A lone tryptophan sits among the hydrophobic side chains of this site on holo-[acyl-carrier-protein] synthase from Actinomycetes. Nearby lie an arginine-rich helical stretch and a short acidic loop.

The target sequence is: MIVGLGVDVVDLARFERAVARTPRLRERLFAEGERLLPARSLAARFAAKEALIKALGDAEDVHWVDMVIESEANGNPSFAIDGPLAALLARRGIDAVHVSMSHDAGVAVATVVAERLP

The starting design, an 88-residue minibinder, is: SIIGGNLRELKRTFNRIREFLRENGFSEENIEGMMDLLLPFRRQAEVYIQHGKLPHDKIKDFVHDNLDVLEDELTPEQYEELKKLVMQ

The predicted pose of the binder on its target:
């Protein structure tokens, strides 16, 4: 059963200017393993983290750096389910979180679905 | 609407931060960089307002509690003044 849904869109040029102008923004938003990615990939991940917050409705004590995105062997993105995020999902009975991201036409877009399984 | 009023209060609070920085002699480029550091929690607050999770009387507290990202950009006196200003 779907219990949360979020979508977010980020302007690529604006996000790229912000991270170039403000290097500490990268540290605020992204875990160490994410920070070396190209700015356009980071924009998509920012959109994904915002979409996750929307799908959850309230992130409580889960911070931006706690919402770590990984690449699966097939290249598909997923959230690392550990730390504060794992604890929040457990408290809410959320069994799965799905994410999809893309960037084209000057924007990054992300969609997040949260599920409770039978 | 209540959501519209809360979003306007959030916007007003951020405008006061920008004005404070300008009054303290920061260049427009430095101000934009400091506002970049604040952008993630502003967007988070907007989501919470739209979902009814951040009531009007907690908007200033939310902003105040996230000002620590600017602490290294300000003198201790400026940082304490900014924290006080946001709660006004």
């Amino acid at each position: 059963m779907i219990v949360g849904l979020g979508v977010d869109v980020v302007d690529l040029a604006r996000f790229e200017r912000a991270v170039a102008r403000t290097p500490r923004l990268r540290e605020r938003l992204f875990a160490e393993g994410e920070r070396l990615l190209p700015a356009r990939s980071l924009a998509a991940r920012f959109a994904a983290k915002e979409a996750l917050i929307k799908a959850l409705g309230d992130a409580e004590d889960v911070h931006w750096v706690d919402m770590v995105i990984e690449s699966e062997a097939n290249g598909n993105p997923s959230f690392a389910i550990d730390g504060p995020l794992a604890a929040l999902l457990a408290r809410r009975g959320i069994d799965a979180v799905h994410v999809s991201m893309s960037h084209d036409a000057g924007v990054a877009v992300a969609t997040v679905v949260a599920e409770r399984l039978p | 609407s209540i959501i519209g009023g809360n979003l306007r209060e959030l916007k007003r609070t951020f405008n006061r931060i920008r004005e404070f920085l300008r009054e303290n002699g920061f260049s427009e480029e430095n101000i934009e960089g400091m506002m970049d550091l604040l952008l993630p929690f502003r967007r988070q607050a907007e989501v919470y307002i739209q979902h009814g999770k951040l009531p009007h009387d907690k908007i200033k507290d939310f902003v105040h509690d996230n000002l620590d990202v600017l602490e290294d950009e300000l003198t201790p006196e400026q940082y304490e003044e900014l924290k006080k200003l946001v709660m006004q």

All structures and outcomes here are computed rather than measured, and real binding may differ.

At the start, the binder's second helix does most of the touching. Its Glu32 and Asp36 meet target Arg21, its Pro40 rests against target Leu25, Arg28, Leu29 and the tryptophan, Trp64, and its Arg43 pairs with target Asp8 and Glu50. Farther along, binder Val47, Tyr48 and His51 follow the target from Ile53 to Ala59. From the third helix, binder Glu73 forms a salt bridge with target Arg24. Each candidate is made from the best design so far, called the reference, and every mutation is in the binder.

The first candidate has arginine in place of Asp36, glutamate in place of Asn66 and glutamine in place of Glu73. It is predicted to bind far more weakly than the reference and has no reliable placement on the target. Two salt bridges, to target Arg21 and Arg24, lose their acidic partners, and a positive charge arrives beside an already positive surface. Charge mismatch is plausible, though no single mutation can be blamed.

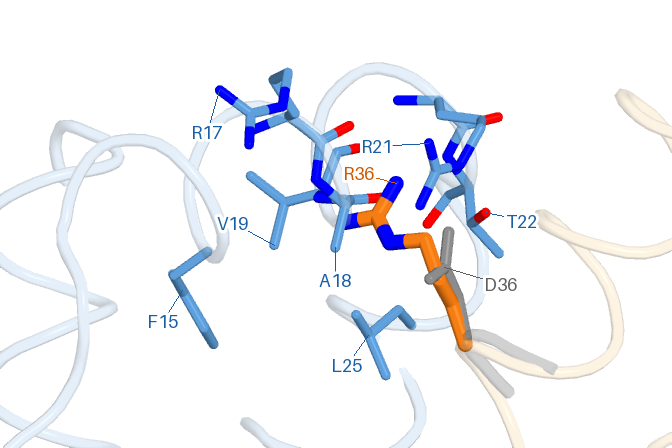
Arginine (orange) in place of binder Asp36 (gray), with target residues in blue, including Ala18, Arg21 and Thr22. Each close-up shows one of several predicted models, with close polar atoms joined by dashes; the description keeps to bonds found in a majority of the models.

Threonine in place of Asn66 is computed to stabilize binding. Neither side chain keeps a steady hold on the target from this third-helix position, so the effect seems indirect. The binder shifts: its Asn30 gains hydrogen bonds to target Arg21, its Glu32 leaves that arginine, and its Asp36 moves from target Ala18 and Arg21 to Arg14. This candidate becomes the reference.

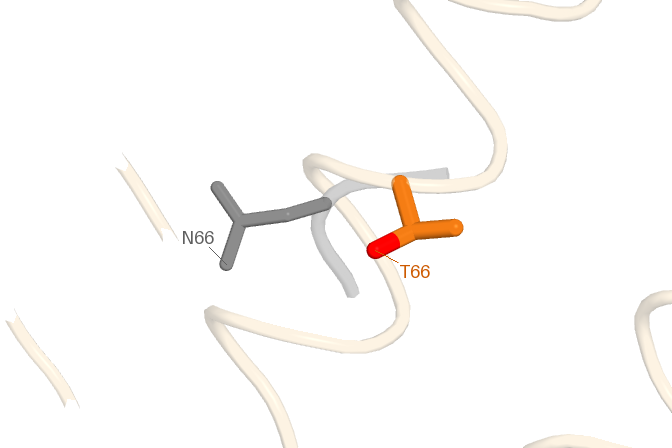
Threonine in place of binder Asn66, with no target residue near enough to draw.

Taken together, alanine in place of Pro55, asparagine in place of Asp65 and glutamine in place of Glu73 may well loosen predicted binding greatly. In the shifted reference, binder Asp65 pairs with target Arg28 and binder Glu73 with target Arg21, while the loop proline has no lasting contact. The candidate neutralizes both acids and may relax the loop, but its position is too uncertain to show what matters.

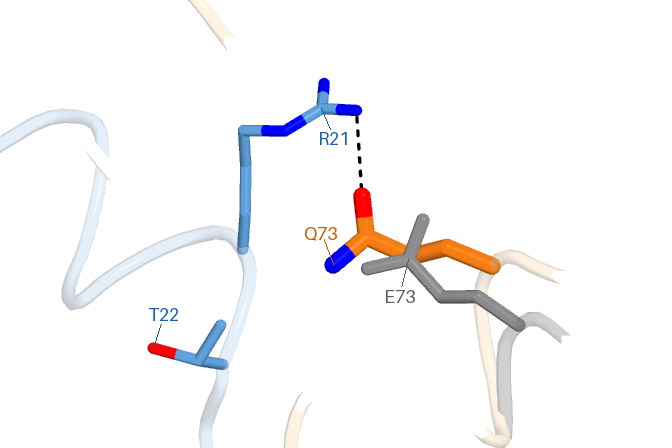
Glutamine in place of binder Glu73, beside target Arg21 and Thr22.

With aspartate in place of Met34, the expectation is far weaker binding than the reference. The methionine only grazes target Arg21, yet the candidate finds no dependable docking position. An acid near an arginine can look attractive, but aspartate is a poor helix former, and its charge may disturb the binder's own packing around the second helix.

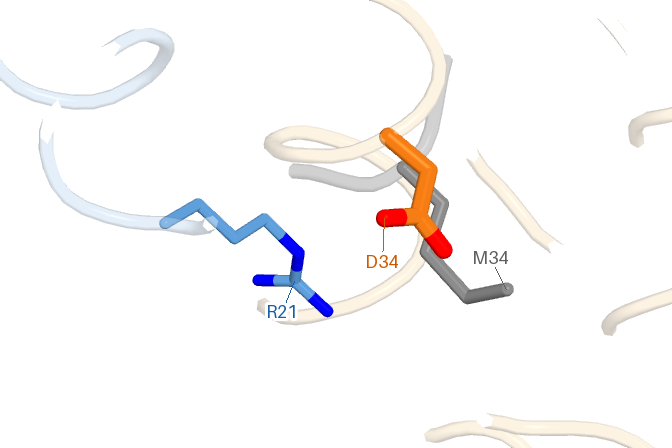
Aspartate in place of binder Met34, near target Arg21.

According to the prediction, isoleucine in place of Met34, asparagine in place of Arg43 and serine in place of Thr66 likely leave binding about unchanged. Binder Arg43 bridges to target Asp8 and Glu50 but also sits near the positive target Lys54. Asparagine makes just a hydrogen bond to Glu50, perhaps giving up attraction and repulsion together. The other two positions remain peripheral, and the reference stays.

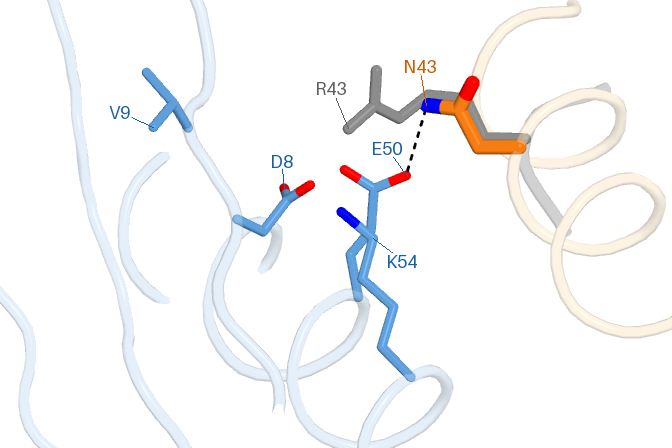
Asparagine in place of binder Arg43, among target Asp8, Val9, Glu50 and Lys54.

Tyrosine in place of Gly33, glutamine in place of Lys58 and aspartate in place of Glu71 give a binder modelled as much looser. Binder Gly33 lies close to target Arg21, where a ring may not fit. Binder Lys58 bonds to the backbone of target Glu60, and binder Glu71 pairs with target Arg24, which a shorter acid might miss. Without a trustworthy complex, these explanations remain open.

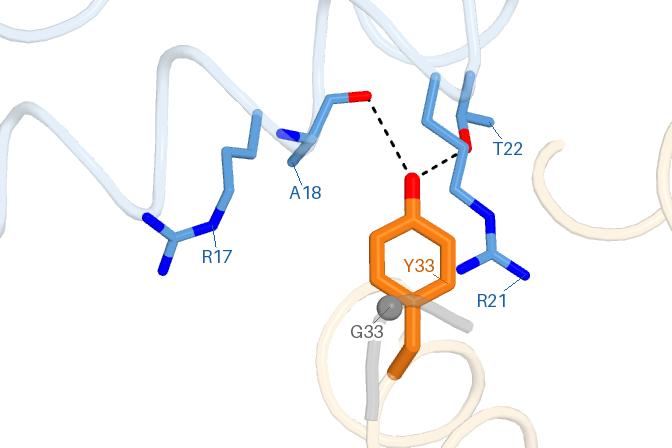
Tyrosine in place of binder Gly33, near target Arg17, Ala18, Arg21 and Thr22.

Consider threonine in place of Val47, asparagine in place of His51 and tryptophan in place of Asp68. This candidate is predicted to bind far more weakly and cannot be placed with confidence. In the reference, binder Val47 touches target Ile53, binder His51 bonds to the backbone of target Gly57, and binder Asp68 bridges target Arg24 and Arg28. A hydrophobic contact and two salt bridges are thus among the things put at risk.

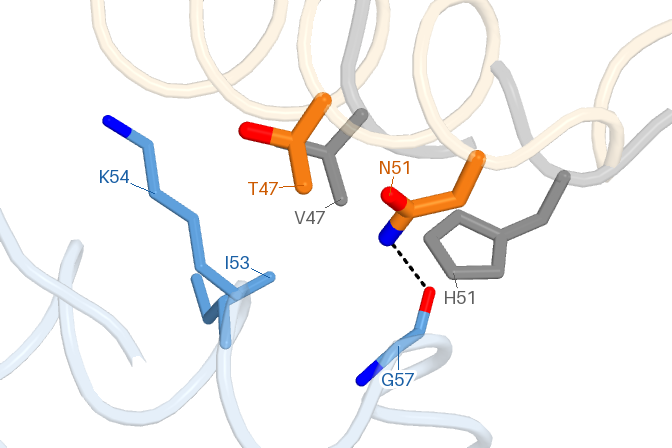
Threonine and asparagine in place of binder Val47 and His51, beside target Ile53, Lys54 and Gly57.

Asparagine in place of His51, on its own, is computed to be neutral for binding. It preserves both the packing against target Gly57 and the backbone hydrogen bond, as suits another polar donor. The previous loss therefore probably involves position 47, position 68 or the combination. The reference keeps its histidine.

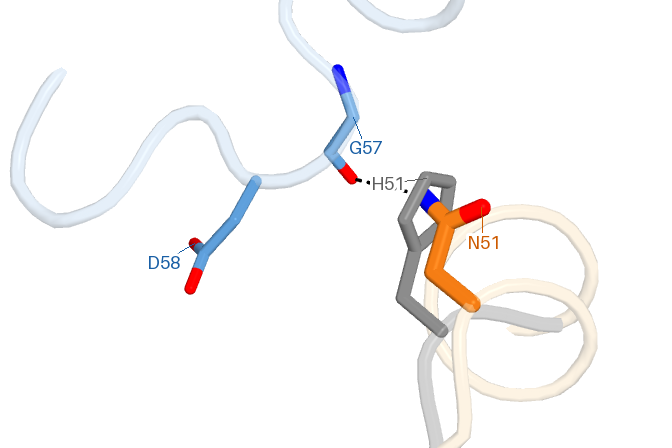
Asparagine in place of binder His51, beside target Gly57 and Asp58.

Taken alone, isoleucine in place of Met34 may well match the reference in predicted affinity. Both side chains merely brush target Arg21. Set against the aspartate result, this suggests that hydrophobic character matters more here than exact shape. The reference is unchanged.

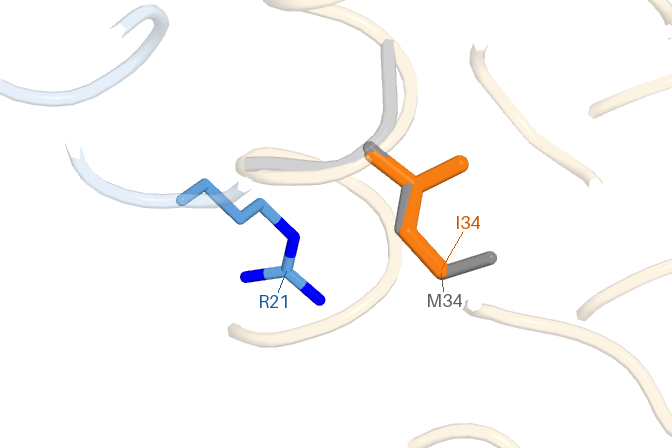
Isoleucine in place of binder Met34, near target Arg21.

A candidate with histidine in place of Asn30, serine in place of Arg43 and glutamate in place of Lys58 is expected to show far weaker binding. Hydrogen bonds to target Arg21 and Glu60 disappear, as do the salt bridges to target Asp8 and Glu50. The binder shifts, and the new side chains hardly reach the target. Releasing several dispersed polar anchors at once probably costs too much.

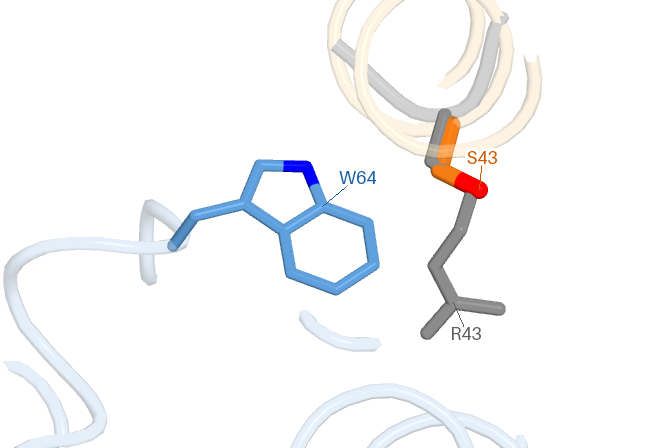
Serine in place of binder Arg43, with target Trp64.

By the prediction, phenylalanine in place of Asn30, valine in place of Phe41 and tyrosine in place of His64 likely diminish binding sharply. In the reference, binder Phe41 lies against target Leu25 and Arg28, while binder Asn30 and His64 hydrogen-bond to target Arg21 and Arg28 respectively. The binder moves and none of the replacements holds a steady contact, which suggests a lost grip on the arginine-rich stretch.

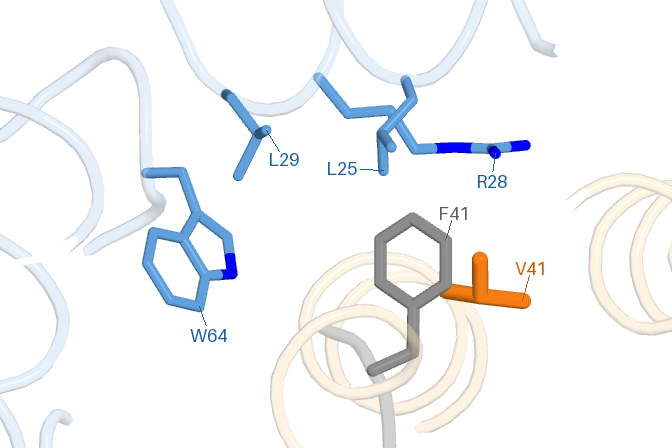
Valine in place of binder Phe41, near target Leu25, Arg28, Leu29 and Trp64.

Valine in place of Ile2, isoleucine in place of Met34 and asparagine in place of Asp65 give a binder modelled as tighter. Binder position 65 trades its salt bridge with target Arg28 for glancing contact with Arg28 and Trp64, while positions 2 and 34 make little or no contact. Binder Phe41 gains packing against target Trp64, which may help, although the contacts do not clearly explain the gain. All three mutations enter the reference.

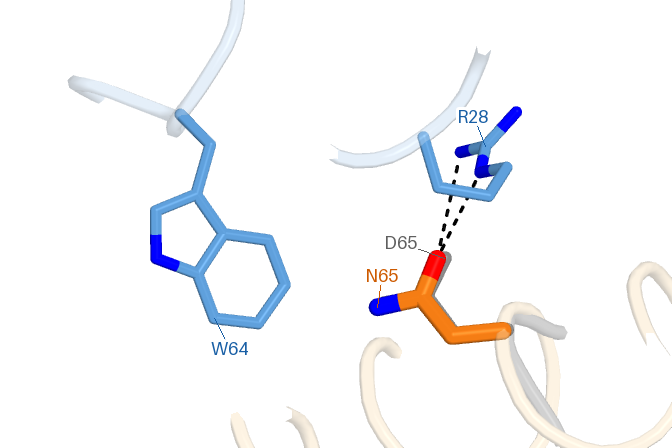
Asparagine in place of binder Asp65, near target Arg28 and Trp64.

Now take valine in place of Ile34, serine in place of Asp36 and leucine in place of Tyr48. This candidate is predicted to bind far more weakly. The serine loses the salt bridge to target Arg14. The leucine still touches target Asp58, but misses target Ile53 and has no hydroxyl to offer the backbone of target Ala59. Either loss could matter, whereas contact at binder position 34 remains marginal.

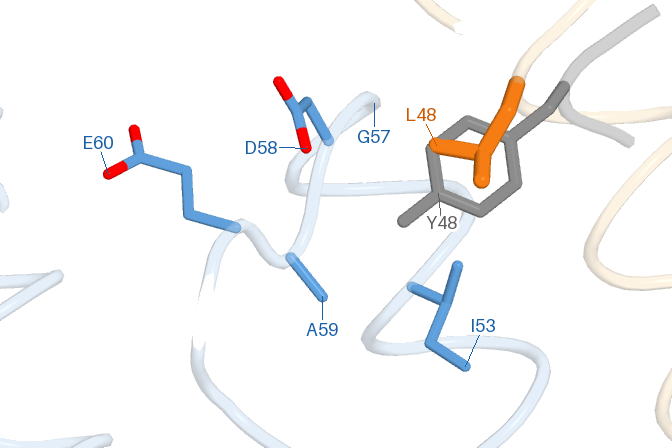
Leucine in place of binder Tyr48, beside target Ile53 and the loop from Gly57 to Glu60.

Asparagine in place of Gln44, glutamate in place of His64 and tryptophan in place of Glu73 are computed to be strongly destabilizing for binding. The original residues respectively pack against target Trp64, hydrogen-bond to target Arg28 and pair with target Arg21. No reliable arrangement emerges, so shorter reach, altered charge and added bulk all remain possible causes.

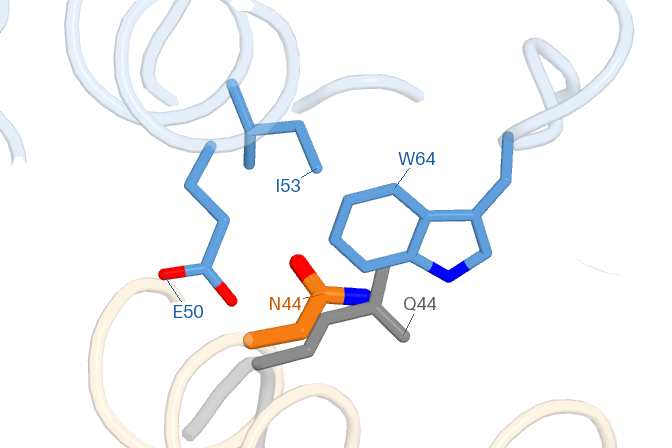
Asparagine in place of binder Gln44, near target Glu50, Ile53 and Trp64.

With arginine in place of Gly5, aspartate in place of Glu19 and serine in place of Thr66, stronger binding is expected. The two first-helix positions have no steady target contact, and the serine only skims target Arg28. Elsewhere, binder Gln44 gains a hydrogen bond to target Trp64 and packing against target Ile53, and binder Val47 reaches target Gly57, though some other contacts lapse. The benefit appears indirect, and all three mutations are carried forward.

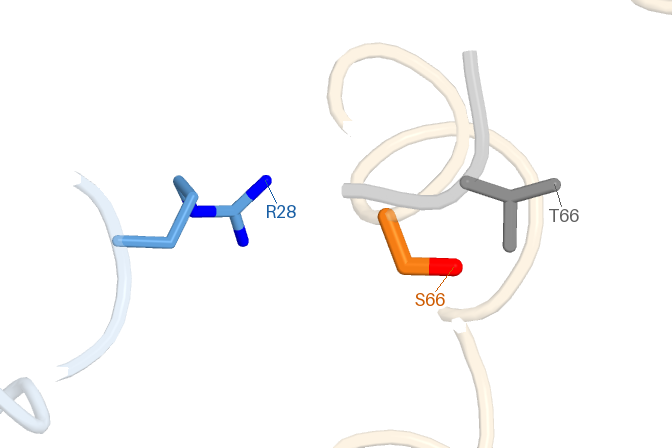
Serine in place of binder Thr66, near target Arg28.

Together, valine in place of Thr13, asparagine in place of His51 and glutamine in place of Glu73 may well lower predicted affinity. The valine makes no steady target contact, the asparagine bonds to the backbone of target Gly57, and the glutamine reduces the salt bridge with target Arg21 to a hydrogen bond. Binder Pro40 also leaves target Trp64, and binder Tyr48 loses its bond to target Ala59, which may contribute.

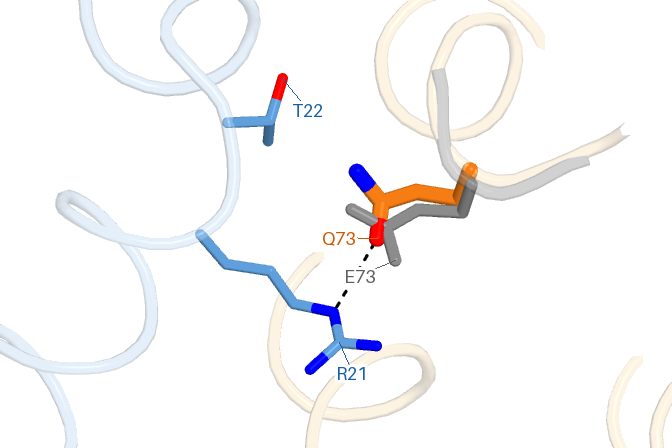
Glutamine in place of binder Glu73, with target Arg21 and Thr22.

Glutamine in place of Glu73, tested singly, likely has little effect on modelled binding. The amide still packs against target Arg21 and hydrogen-bonds to it, so the charge seems dispensable. Since asparagine at binder position 51 is also neutral in an earlier reference, the preceding loss may stem from the valine or from the combination. The reference retains glutamate.

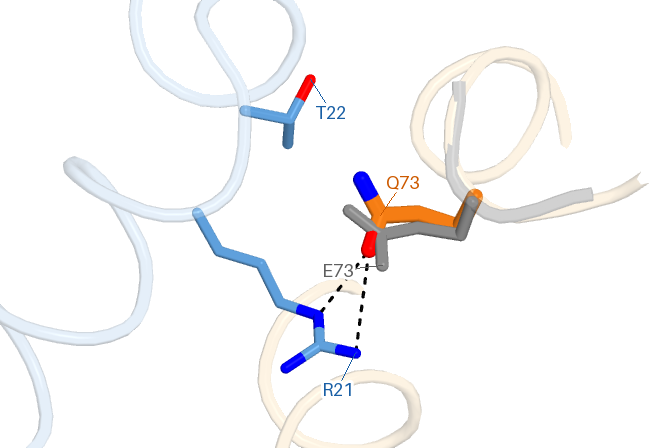
Glutamine in place of binder Glu73, next to target Arg21 and Thr22.

Tyrosine in place of Arg43, glutamine in place of Glu71 and leucine in place of Glu73 give a binder predicted to be much looser. The tyrosine hydrogen-bonds to target Asp8 and Lys54, the glutamine hydrogen-bonds to target Arg24, and the leucine lets go of target Arg21. Salt bridges vanish at all three positions, and the neutral contacts apparently fail to compensate.

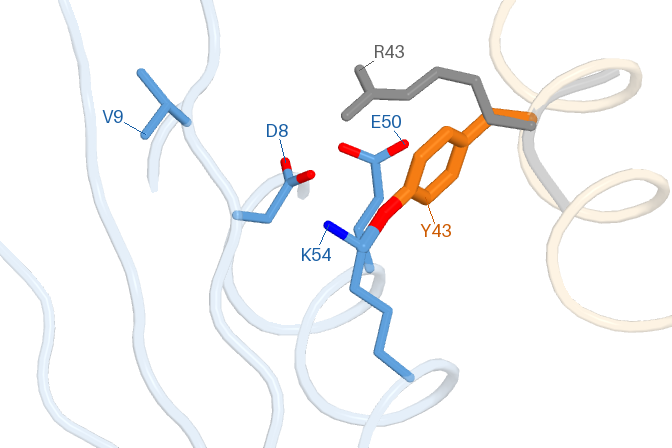
Tyrosine in place of binder Arg43, among target Asp8, Val9, Glu50 and Lys54.

The best design overall carries Val2, Arg5, Asp19, Ile34, Asn65 and Ser66, and is predicted to bind far better than the start. Its sequence is: SVIGRNLRELKRTFNRIRDFLRENGFSEENIEGIMDLLLPFRRQAEVYIQHGKLPHDKIKDFVHNSLDVLEDELTPEQYEELKKLVMQ

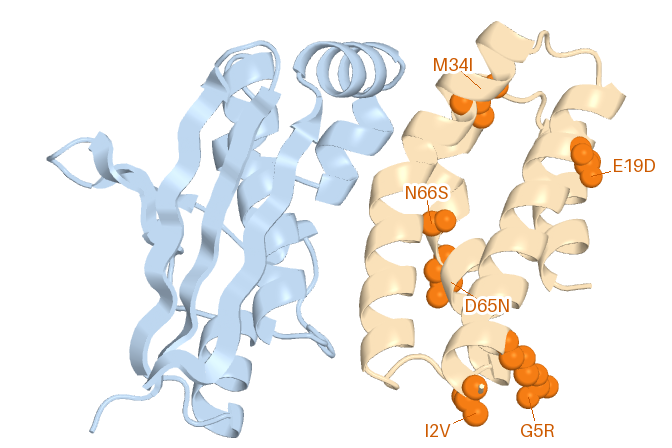
The final complex, with the target pale blue, the binder pale orange and side chains that differ from the start as orange spheres.

The predictions favor a second helix with a largely hydrophobic center. Binder Leu37, Pro40, Phe41 and Val47 cover target Ala18, Leu25, Leu29, Phe46, Ile53 and Trp64. Binder Gln44 adds an amide that reaches the tryptophan, and binder Tyr48 supplies a ring and a hydrogen bond for the loop around target Ala59. Around this center, acids answer the target's arginines: binder Asp36 meets Arg14, Asp68 meets Arg28, and Glu71 and Asp72 meet Arg24. Support for these assignments comes from modelled contacts and grouped mutations, so their individual weights are uncertain.

Some salt bridges appear negotiable. Neutral amides are tolerated in certain candidates at binder positions 43, 65 and 73, and position 51 accepts histidine or asparagine. The predictions favor methionine or isoleucine over aspartate at position 34, and argue against stripping several polar anchors at once. The predicted gains all come with mutations at the edge of the interface or away from it, so the favored approach is to preserve the central side chains and vary their surroundings.